The target is a septum formation initiator subfamily protein from Actinomycetes.

Target sequence: MVDRADLEAVARQLGREPRGVLEISYRCADGQPGVVKTAPKLPDGTPFPTLYYLTHPVLTAAASRLETTGVMREMTERLRQDPDLAAKYRRAHESYLAERDAIESLGTTYSAGGMPDRVKCLHVLIAHSLAKGPGMNPLGDEALALLSGEPGIAEVLRWP

Starting binder sequence: GRLTEAQLRFQYHEFLHILDFAAEAVVENGYSPEAIKAFEKEMEKIAKEMDPETLEQFVEFFIKFFLDEDEDKFLRKLLRRILRKLLRR

Predicted starting complex, target first:
Amino acid sequence: MVDRADLEAVARQLGREPRGVLEISYRCADGQPGVVKTAPKLPDGTPFPTLYYLTHPVLTAAASRLETTGVMREMTERLRQDPDLAAKYRRAHESYLAERDAIESLGTTYSAGGMPDRVKCLHVLIAHSLAKGPGMNPLGDEALALLSGEPGIAEVLRWP
Amino acid sequence: GRLTEAQLRFQYHEFLHILDFAAEAVVENGYSPEAIKAFEKEMEKIAKEMDPETLEQFVEFFIKFFLDEDEDKFLRKLLRRILRKLLRR
């Protein structure tokens, strides 16, 4: 059961009441929640694919800025050219999907964030890496390494 | 009023994930008539959470940042068709 104080912190981070929070999967160095694990169906039954949701405003802002640079297109192209990276990314996708299905299947082979073949959302990949640790999602790990120069990152992120 | 792209990404981020999942489902099901109808119903649910101007911005933002111009050509057309239907009502 998630502590009330943590749910209140997540609500402040998101600017709304959080829905379907199962646990805090990563806590930032400033003591705030960084990633929550989210139920595959929202309370109203709407399918929600994102198992690990990034909540810390410093991290979400940094991820959003990185998403404007073209890096996701470059990552997607590398998946097409580099079979070792593609194999690691597919394993990340399979692990993500298996964890979500263990909670409740959504009846699909799609996980989230564009996995396994594309990169559509660095927020998803970053959250996956923070929740599972280095070595699980290679592009989440890469995205986290790229964040090192962003404002405020040193105060909230311990990576790796 | 009109939101910036940063405001759309922050305020409606959860809905971007919901729409992306619904879009992947229609592709996975080969755009069958049944899958398209289900996709339209999901878009109607999302549309209830926004005024018409915001819905237009949201869908165009999704098309721009989540879909590829070439690989998602049919899906882009489908989304715009459904958007026009929702805005017309």
């Amino acid at each position: 059961m998630v502590d009330r104080a943590d749910l209140e912190a997540v609500a402040r981070q998101l600017g709304r009441e959080p829905r379907g929070v199962l646990e805090i999967s990563y806590r930032c160095a400033d003591g705030q929640p960084g990633v929550v694990k989210t139920a595959p169906k929202l309370p109203d039954g709407t399918p929600f694919p994102t198992l690990y949701y990034l909540t810390h405003p410093v991290l979400t802002a940094a991820a959003s800025r990185l998403e404007t640079t073209g890096v996701m297109r470059e990552m997607t192209e590398r998946l097409r050219q580099d079979p070792d990276l593609a194999a690691k990314y597919r394993r990340a996708h399979e692990s993500y999907l298996a964890e979500r299905d263990a909670i409740e299947s959504l009846g699909t082979t799609y996980s989230a964030g564009g996995m396994p073949d594309r990169v559509k959302c660095l927020h998803v990949l970053i959250a996956h890496s923070l929740a599972k640790g280095p070595g699980m999602n290679p592009l989440g790990d890469e995205a986290l390494a790229l964040l090192s120069g962003e404002p405020g990152i040193a105060e909230v992120l311990r990576w790796p | 009023g009109r939101l910036t792209e940063a405001q759309l990404r922050f305020q409606y981020h959860e809905f971007l994930h919901i729409l992306d999942f619904a879009a992947e489902a229609v592709v996975e099901n080969g755009y069958s008539p049944e899958a398209i109808k289900a996709f339209e119903k999901e878009m109607e649910k999302i549309a209830k959470e926004m005024d018409p101007e915001t819905l237009e911005q949201f869908v165009e933002f999704f098309i721009k940042f989540f879909l590829d111009e070439d690989e998602d050509k049919f899906l882009r057309k489908l989304l715009r068709r459904i958007l026009r239907k929702l805005l017309r009502r």

All structures and binding changes described here are computed predictions, not measurements.

## Step 1: positions 14, 28 and 71

E14D+E28R+E71T ranks lower than the starting design, the first incumbent. In the binder's first helix, Glu14 forms salt bridges with the target's Arg16 and Arg19. The shorter Asp14 loses Arg19, though it gains a hydrogen bond to the target's Tyr53. Arg28 gives up the glutamate's hydrogen bonds to the target's Thr108 and Thr109, and Thr71, in a binder loop, loses the salt bridges to the target's Arg80 and Arg118. Any of these losses could contribute.

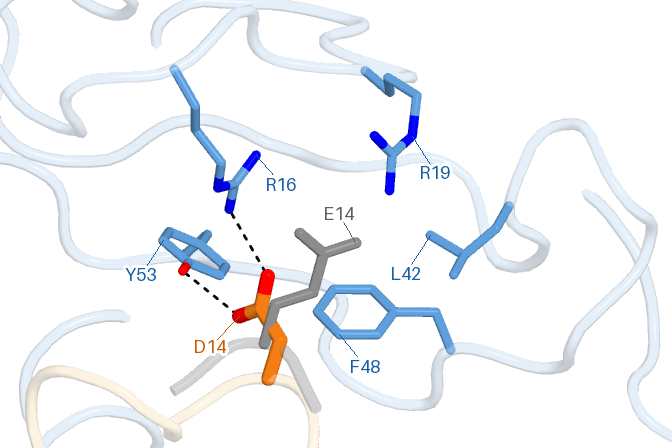
E14D near the target's Arg16, Arg19 and Tyr53, with the old side chain gray, the new one orange and target residues blue. Throughout, dashed lines are the polar contacts of just the one model drawn; a bond that most other predictions lack is treated as absent in the text.

## Step 2: positions 14, 17 and 24

With E14D+H17Y+E24T, predicted binding is much weaker. The binder's Asp14 again misses the target's Arg19. Tyr17 lies against the target's Phe48, Tyr53 and Cys121, as histidine did, and extends to Val124, but it lacks the hydrogen bond to Thr50. The binder's Thr24 keeps contact with the target's Tyr110 and loses the salt bridge to Lys120. Extra ring surface apparently does not make up for the missing polar interactions.

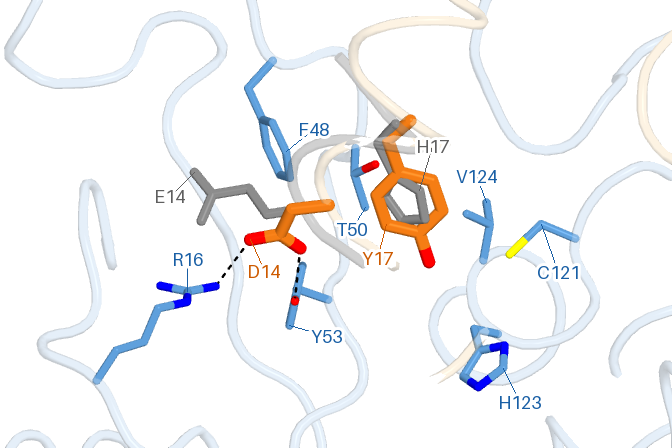
H17Y and E14D with the target's Arg16, Phe48, Thr50 and Tyr53.

## Step 3: positions 10, 13 and 21

F10R+H13N+F21L ranks higher and becomes the incumbent. All three sites lie in the binder's first helix. Arg10, like the phenylalanine before it, only grazes the target here. Asn13 keeps the hydrogen bond to the target's Tyr53 but leaves His123, which the binder's Arg9 now engages. Leu21 retains nonpolar contact with the target's Pro47 and Pro49 while withdrawing from Leu106, Thr108 and Tyr110. Smaller side chains may let the helix seat better, but the contacts do not single out a cause.

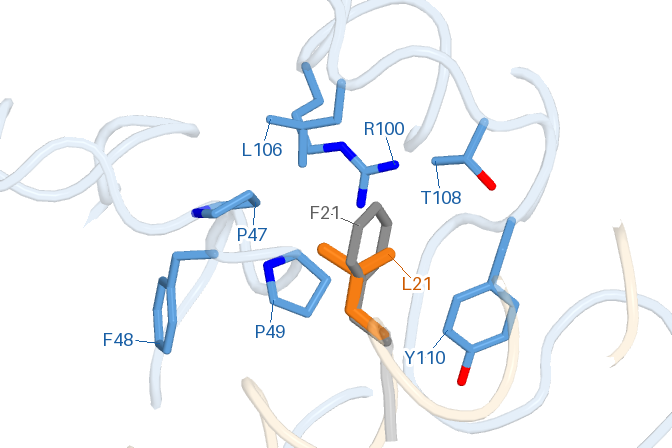
F21L beside the target's Pro47, Pro49, Leu106 and Tyr110.

## Step 4: positions 8, 17 and 66

L8M+H17Q+F66Y is predicted to stabilize the complex, and all three mutations are carried forward. Binder position 8 has no lasting contact before or after. Gln17, with a flexible amide, preserves the hydrogen bond to the target's Thr50 and contact with Phe48 and Pro49. Tyr66, in the binder's third helix, stays against the target's Lys120 but leaves Cys121. The binder's Arg9 now meets that cysteine and trades its hydrogen bond to the target's His123 for one to the Lys120 backbone. This rearrangement may underlie the gain.

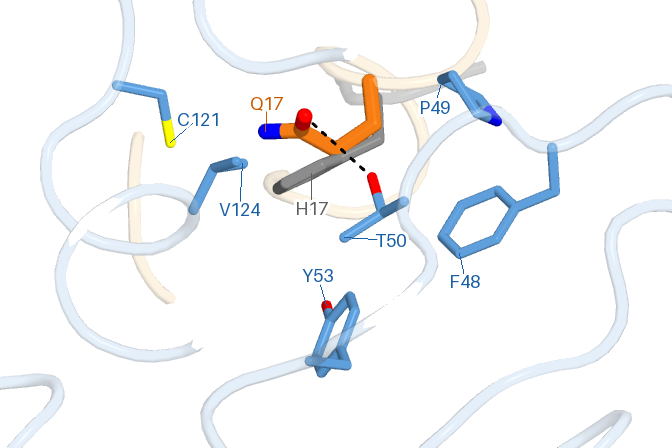
H17Q among the target's Phe48, Pro49 and Thr50.

## Step 5: positions 6, 66 and 68

A6L+Y66D+D68W ranks far below the incumbent. The model cannot place this variant reliably, so its contacts are unknown. In the incumbent, the binder's small Ala6 sits against the target's Ser64, Tyr66 rests on the target's Lys120, and the loop residue Asp68 skirts the target's Arg80 and Arg118. Added bulk at position 6 or loss of the ring at 66 could be responsible.

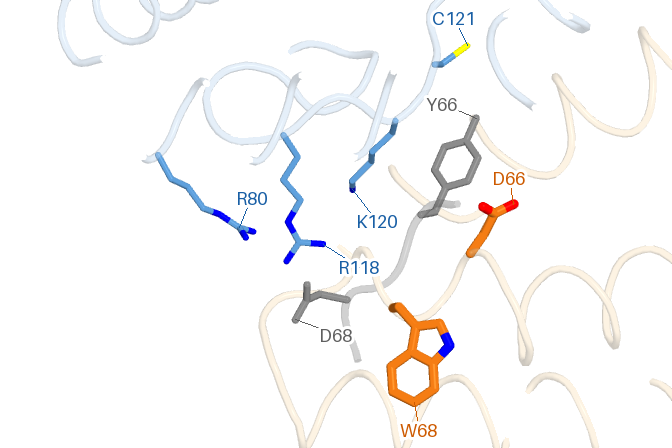
D68W and Y66D, laid onto the incumbent's pose, near the target's Arg80, Arg118 and Lys120.

## Step 6: positions 14, 28 and 66

Predicted binding is far weaker for E14Q+E28D+Y66K. The binder's Gln14 has the length of glutamate without its charge, and it loses the target's Arg16, Arg19 and Phe48. The shorter Asp28 makes no hydrogen bonds to the target's Thr108 or Thr109. The binder shifts, and its Lys66 pairs with the target's Glu67 instead of lying against Lys120. A new salt bridge can thus accompany a poorer overall fit.

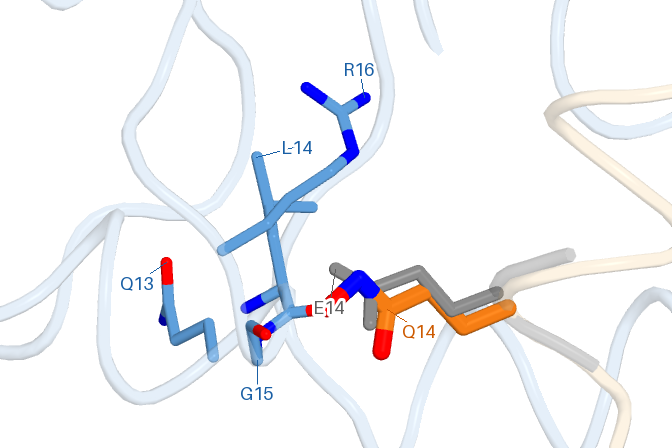
E14Q near the target's Gln13, Leu14 and Arg16, with the old binder laid onto the new pose.

## Step 7: positions 14, 66 and 71

E14L+Y66H+E71Q is predicted to destabilize the complex greatly. No trustworthy binding geometry emerges. The mutations remove the binder carboxylates that pair with the target's Arg16 and Arg19 (Glu14) and Arg118 (Glu71), and they shrink the ring facing the target's Lys120. Lost charge complementarity is a plausible explanation, though no contacts are available to support it.

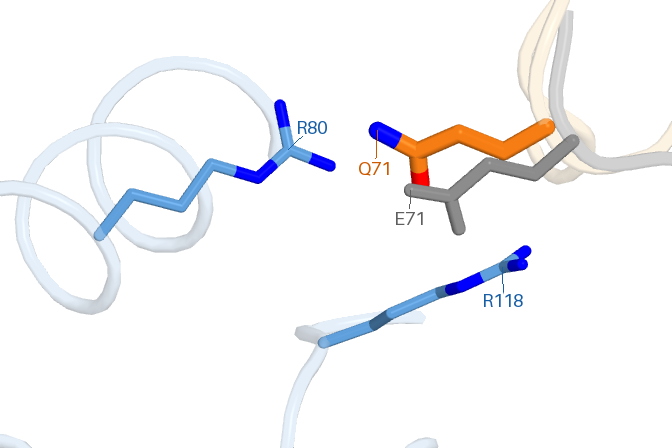
E71Q, laid onto the incumbent's pose, with the target's Arg80 and Arg118.

## Step 8: positions 9, 18 and 24

R9V+I18A+E24V ranks much lower. The binder's Arg9 reaches the target's Glu67, Cys121, His123 and Lys120 backbone, whereas the short, uncharged valine makes only glancing contact. Ala18 loses the isoleucine's packing against the target's Thr46 and Phe48. Val24 still meets the target's Tyr110 but cannot pair with Lys120. Trimming all three side chains probably leaves the first helix with too little grip.

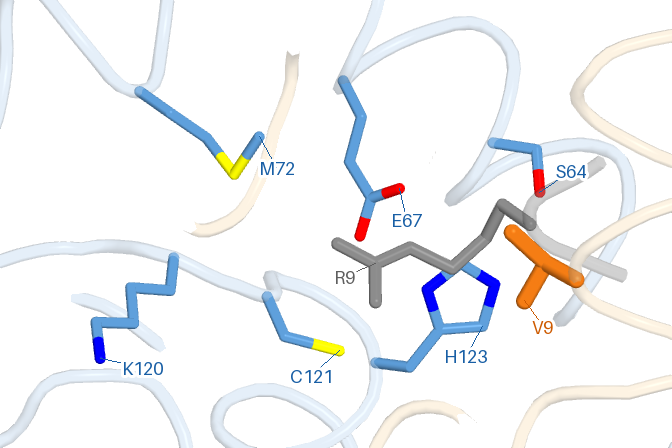
R9V facing the target's Glu67, Lys120, Cys121 and His123.

## Step 9: positions 10, 13 and 71

For R10E+N13S+E71K, predicted binding is weaker. In the incumbent, the binder's Arg10 lies along the target's Thr60 and Ala61, and Glu10 keeps these contacts while adding Ser64. The clearer losses are elsewhere. The binder's Ser13, shorter than asparagine, no longer hydrogen bonds to the target's Tyr53. Lys71 puts a positive charge where glutamate paired with the target's Arg118, and it finds no stable partner.

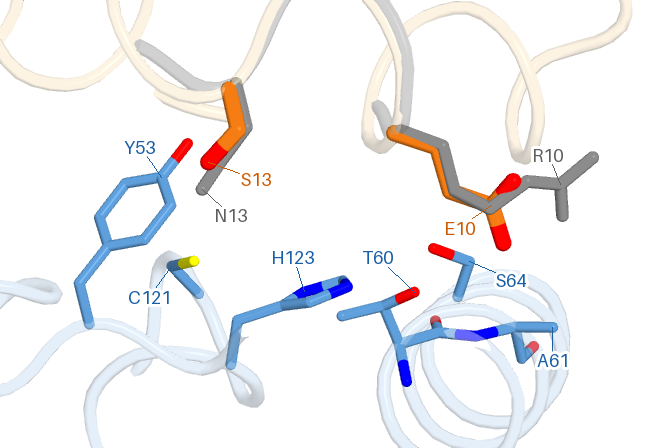
R10E and N13S with the target's Tyr53, Thr60, Ala61 and Ser64.

## Step 10: positions 9, 10 and 20

R9K+R10Q+D20Y ranks below the incumbent. The binder's Lys9 preserves the salt bridge to the target's Glu67 but loses Cys121 and the Lys120 backbone, suggesting that arginine supplies more than charge. Gln10 adds a hydrogen bond to the target's Thr60. Tyr20 gains one to the target's Arg118, at the cost of the aspartate's hydrogen bond to Tyr110 and salt bridge to Lys120. The binder's Gln17 also loses its bond to the target's Thr50.

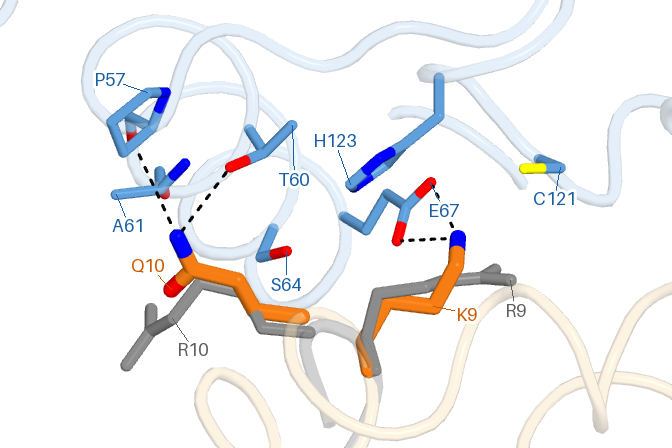
R9K and R10Q near the target's Thr60, Glu67, Cys121 and His123.

## Step 11: positions 9, 67 and 68

R9E+L67V+D68H is predicted to destabilize the complex. The binder's Glu9 hydrogen bonds to the target's Ser64 and His123, but it sits close to the target's Glu67, replacing attraction with likely repulsion. In the binder's loop, Val67 loses the leucine's faint contact with the target's Arg118, while His68 moves against that arginine. The charge reversal is the most plausible cause, though it is not tested alone.

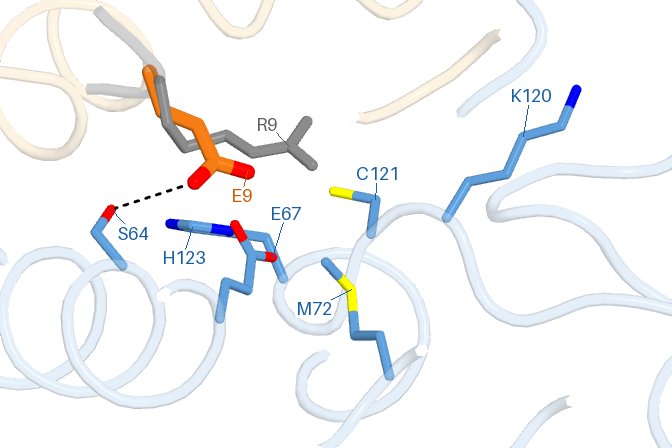
R9E beside the target's Ser64, Glu67 and His123.

## Step 12: positions 20, 65 and 66

D20Y+F65R+Y66D gives much weaker predicted binding. The binder's Tyr20 touches the target's Tyr110 and Lys120 without the aspartate's polar bonds. In the third helix, Arg65 exchanges the phenylalanine's hydrophobic contact with the target's Met72 for a hydrogen bond to the Lys120 backbone, and Asp66 leaves Lys120 to pair with the target's Arg73. The binder moves, suggesting that the two lost rings help hold it in register.

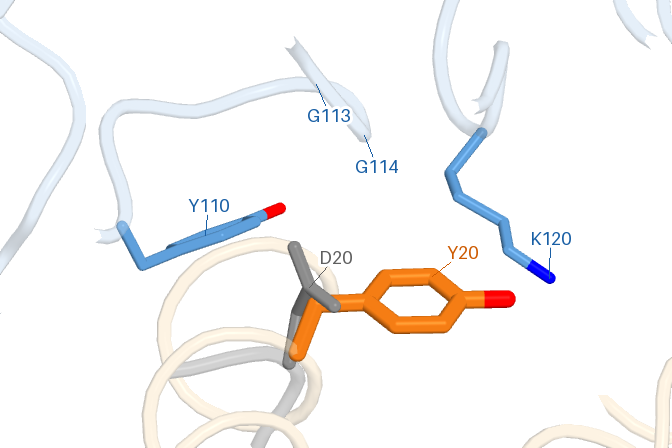
D20Y with the target's Tyr110, Gly113, Gly114 and Lys120.

## Step 13: positions 21, 28 and 66

L21K+E28V+Y66Q falls far down the ranking. Its placement is too uncertain to interpret. Judging from the incumbent, the binder's Lys21 would bring a charge to the target's nonpolar Pro47 and Pro49, and Val28 could not offer side-chain hydrogen bonds to the target's Thr108 and Thr109. Gln66 removes the ring that lies against the target's Lys120.

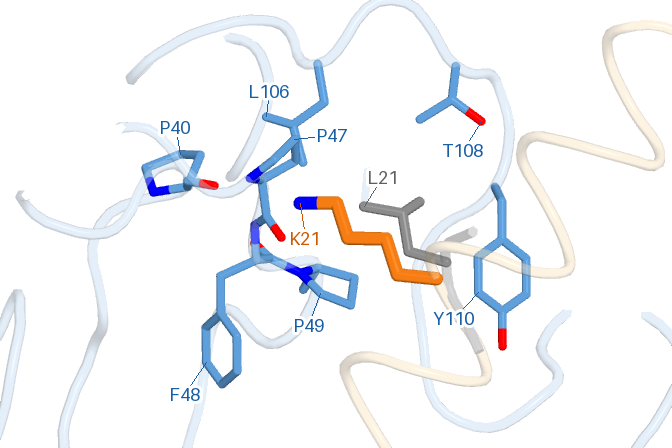
L21K, laid onto the incumbent's pose, near the target's Pro47, Pro49 and Leu106.

## Step 14: positions 21, 24 and 68

L21F+E24W+D68Y ranks about level with the incumbent, which is retained. The binder's restored Phe21 covers the target's Pro47 and Pro49 and extends to Leu106 and Thr108. Trp24 lies against the target's Thr108 and Tyr110 but gives up the Lys120 salt bridge, while Tyr68 meets the target's Arg73, Thr76 and Arg118. The binder's Glu28 also loses its hydrogen bond to the target's Thr108 side chain. Added aromatic packing seems to balance the polar losses.

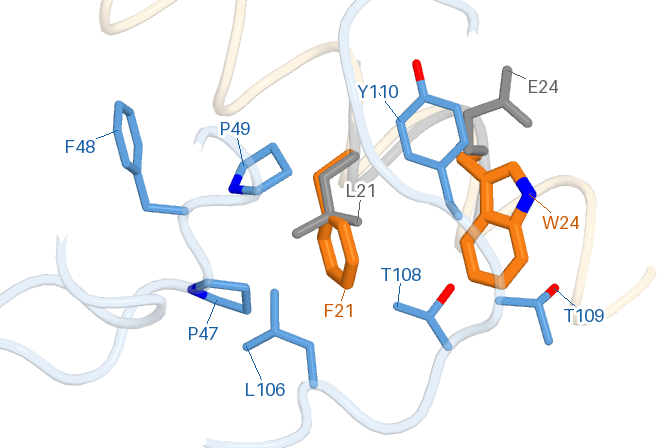
L21F and E24W with the target's Pro47, Pro49, Thr108 and Tyr110.

## Step 15: positions 5, 6 and 17

Under E5Q+A6L+Q17L, predicted binding weakens sharply. Binder position 5 only brushes the target's Thr68 either way. Leu6 contacts the target's Ser64 and Arg65, but its bulk may disturb the binder's nearby Arg9, which loses the target's Cys121 and Lys120 backbone. Leu17 meets the target's Phe48 and Tyr53 and, like tyrosine in step 2, makes no hydrogen bond to Thr50. That bond may matter more than extra hydrophobic surface.

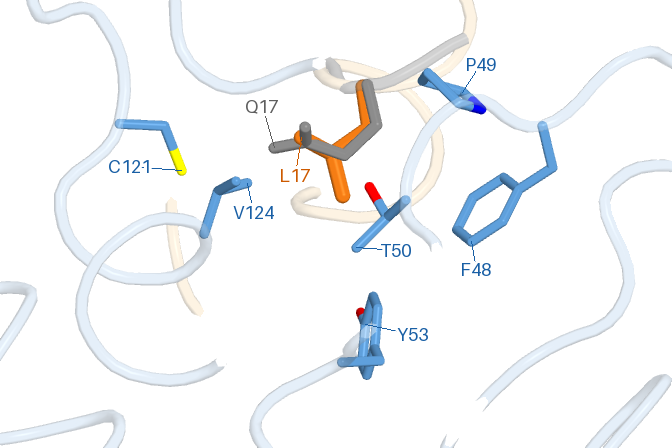
Q17L among the target's Phe48, Thr50 and Tyr53.

## Step 16: positions 14, 20 and 66

E14Y+D20E+Y66D ranks far lower, and the model settles on no dependable arrangement. The binder's Tyr14 cannot form salt bridges with the target's Arg16 and Arg19. Glu20 keeps its charge but lengthens the side chain that meets the target's Tyr110 and Lys120, and Asp66 again removes the ring beside that lysine. Since positions 14 and 66 also change, little can be concluded about Glu20.

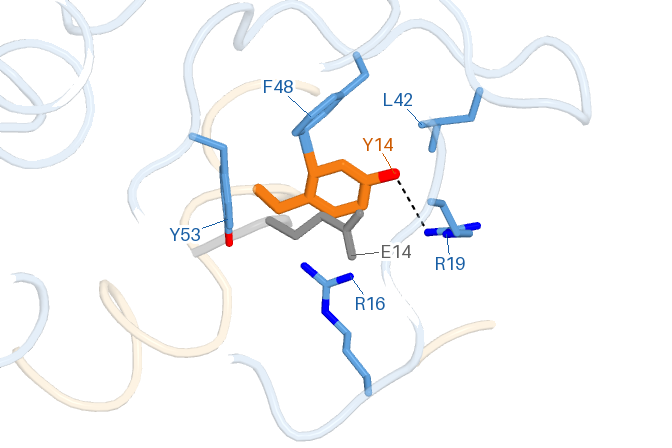
E14Y, laid onto the incumbent's pose, near the target's Arg16, Arg19 and Phe48.

## Step 17: positions 14, 18 and 24

A large predicted destabilization follows E14N+I18V+E24K. The binder's Asn14 abandons the target's Arg16 and Arg19 and hydrogen bonds to Thr50 and the Pro47 backbone instead. Val18 touches the target's Pro47 and Pro49 in place of Thr46 and Phe48. Lys24 stays against the target's Tyr110 but brings a like charge close to Lys120. The new hydrogen bonds apparently do not compensate for the lost ion pairs.

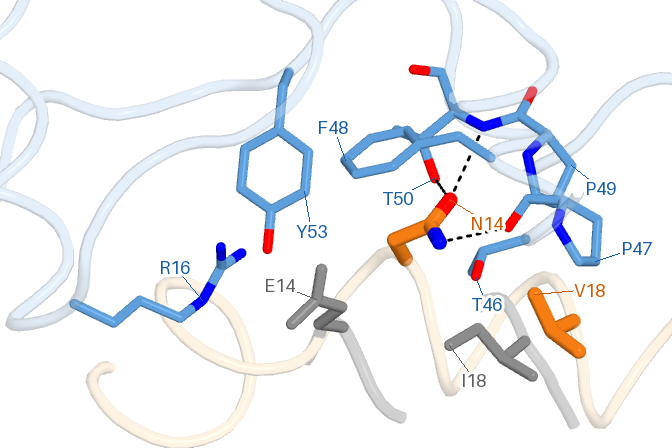
E14N and I18V with the target's Arg16, Pro47, Phe48 and Thr50.

## Step 18: positions 5, 20 and 67

E5S+D20L+L67V leaves predicted binding much weaker. The binder's Glu5 and Leu67 are marginal contacts, and their replacements make no lasting ones. Leu20 loses the aspartate's bonds to the target's Tyr110 and Lys120 and ends up against Cys121, with the whole binder bound in a different way. Asp20 is the only substantial contact changed, so its loss is the likeliest cause.

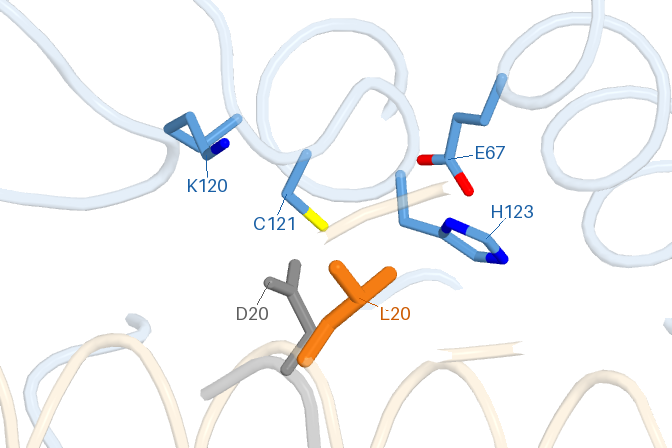
D20L near the target's Lys120, Cys121 and His123, with the old binder laid onto the new pose.

## The final design

The best design is the incumbent from step 4, carrying L8M+F10R+H13N+H17Q+F21L+F66Y. It ranks far above the starting design, and its interface is predicted with confidence.

Final binder sequence: GRLTEAQMRRQYNEFLQILDLAAEAVVENGYSPEAIKAFEKEMEKIAKEMDPETLEQFVEFFIKFYLDEDEDKFLRKLLRRILRKLLRR

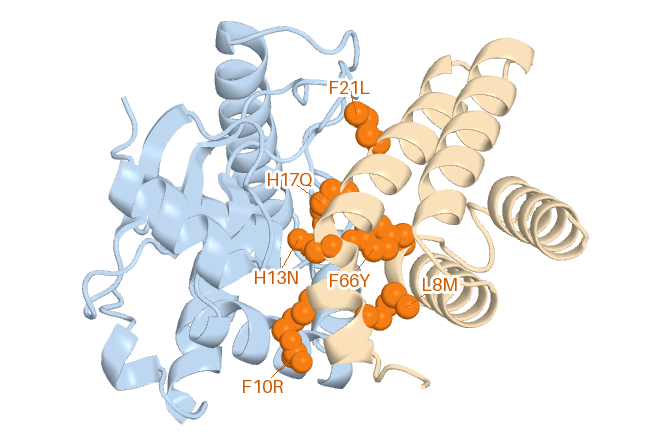
The final complex, with the target pale blue, the binder pale orange and side chains that differ from the start as orange spheres.

## What the target wants

Because mutations come in groups, preferences at single positions are inferences. The predictions favor a binder whose first helix carries most of the interface and matches the target's charges. Binder Arg9 suits the target's Glu67 and the neighboring Lys120 backbone, Glu14 spans the target's Arg16 and Arg19, and Asp20 joins the target's Tyr110 and Lys120. Every variant that alters one of these three ranks lower.

Hydrogen bonds are favored from binder Asn13 to the target's Tyr53, from Gln17 to the target's Thr50, and from Glu28 to the target's Thr108 and Thr109. The target's stretch from Thr46 to Pro49 suits nonpolar partners: isoleucine at binder position 18, and leucine or phenylalanine at 21. Binder position 24 takes glutamate, or tryptophan alongside other aromatic changes. Beyond this helix, the predictions favor binder Phe65 and Tyr66 against the target's Met72 and Lys120, with acidic loop residues at 71 and 72 facing the target's Arg118.

The changes to avoid are like charges beside the target's Glu67 or Lys120, leucine at binder position 6, loss of the hydrogen bond at 17, and replacement of the six-membered ring at 66.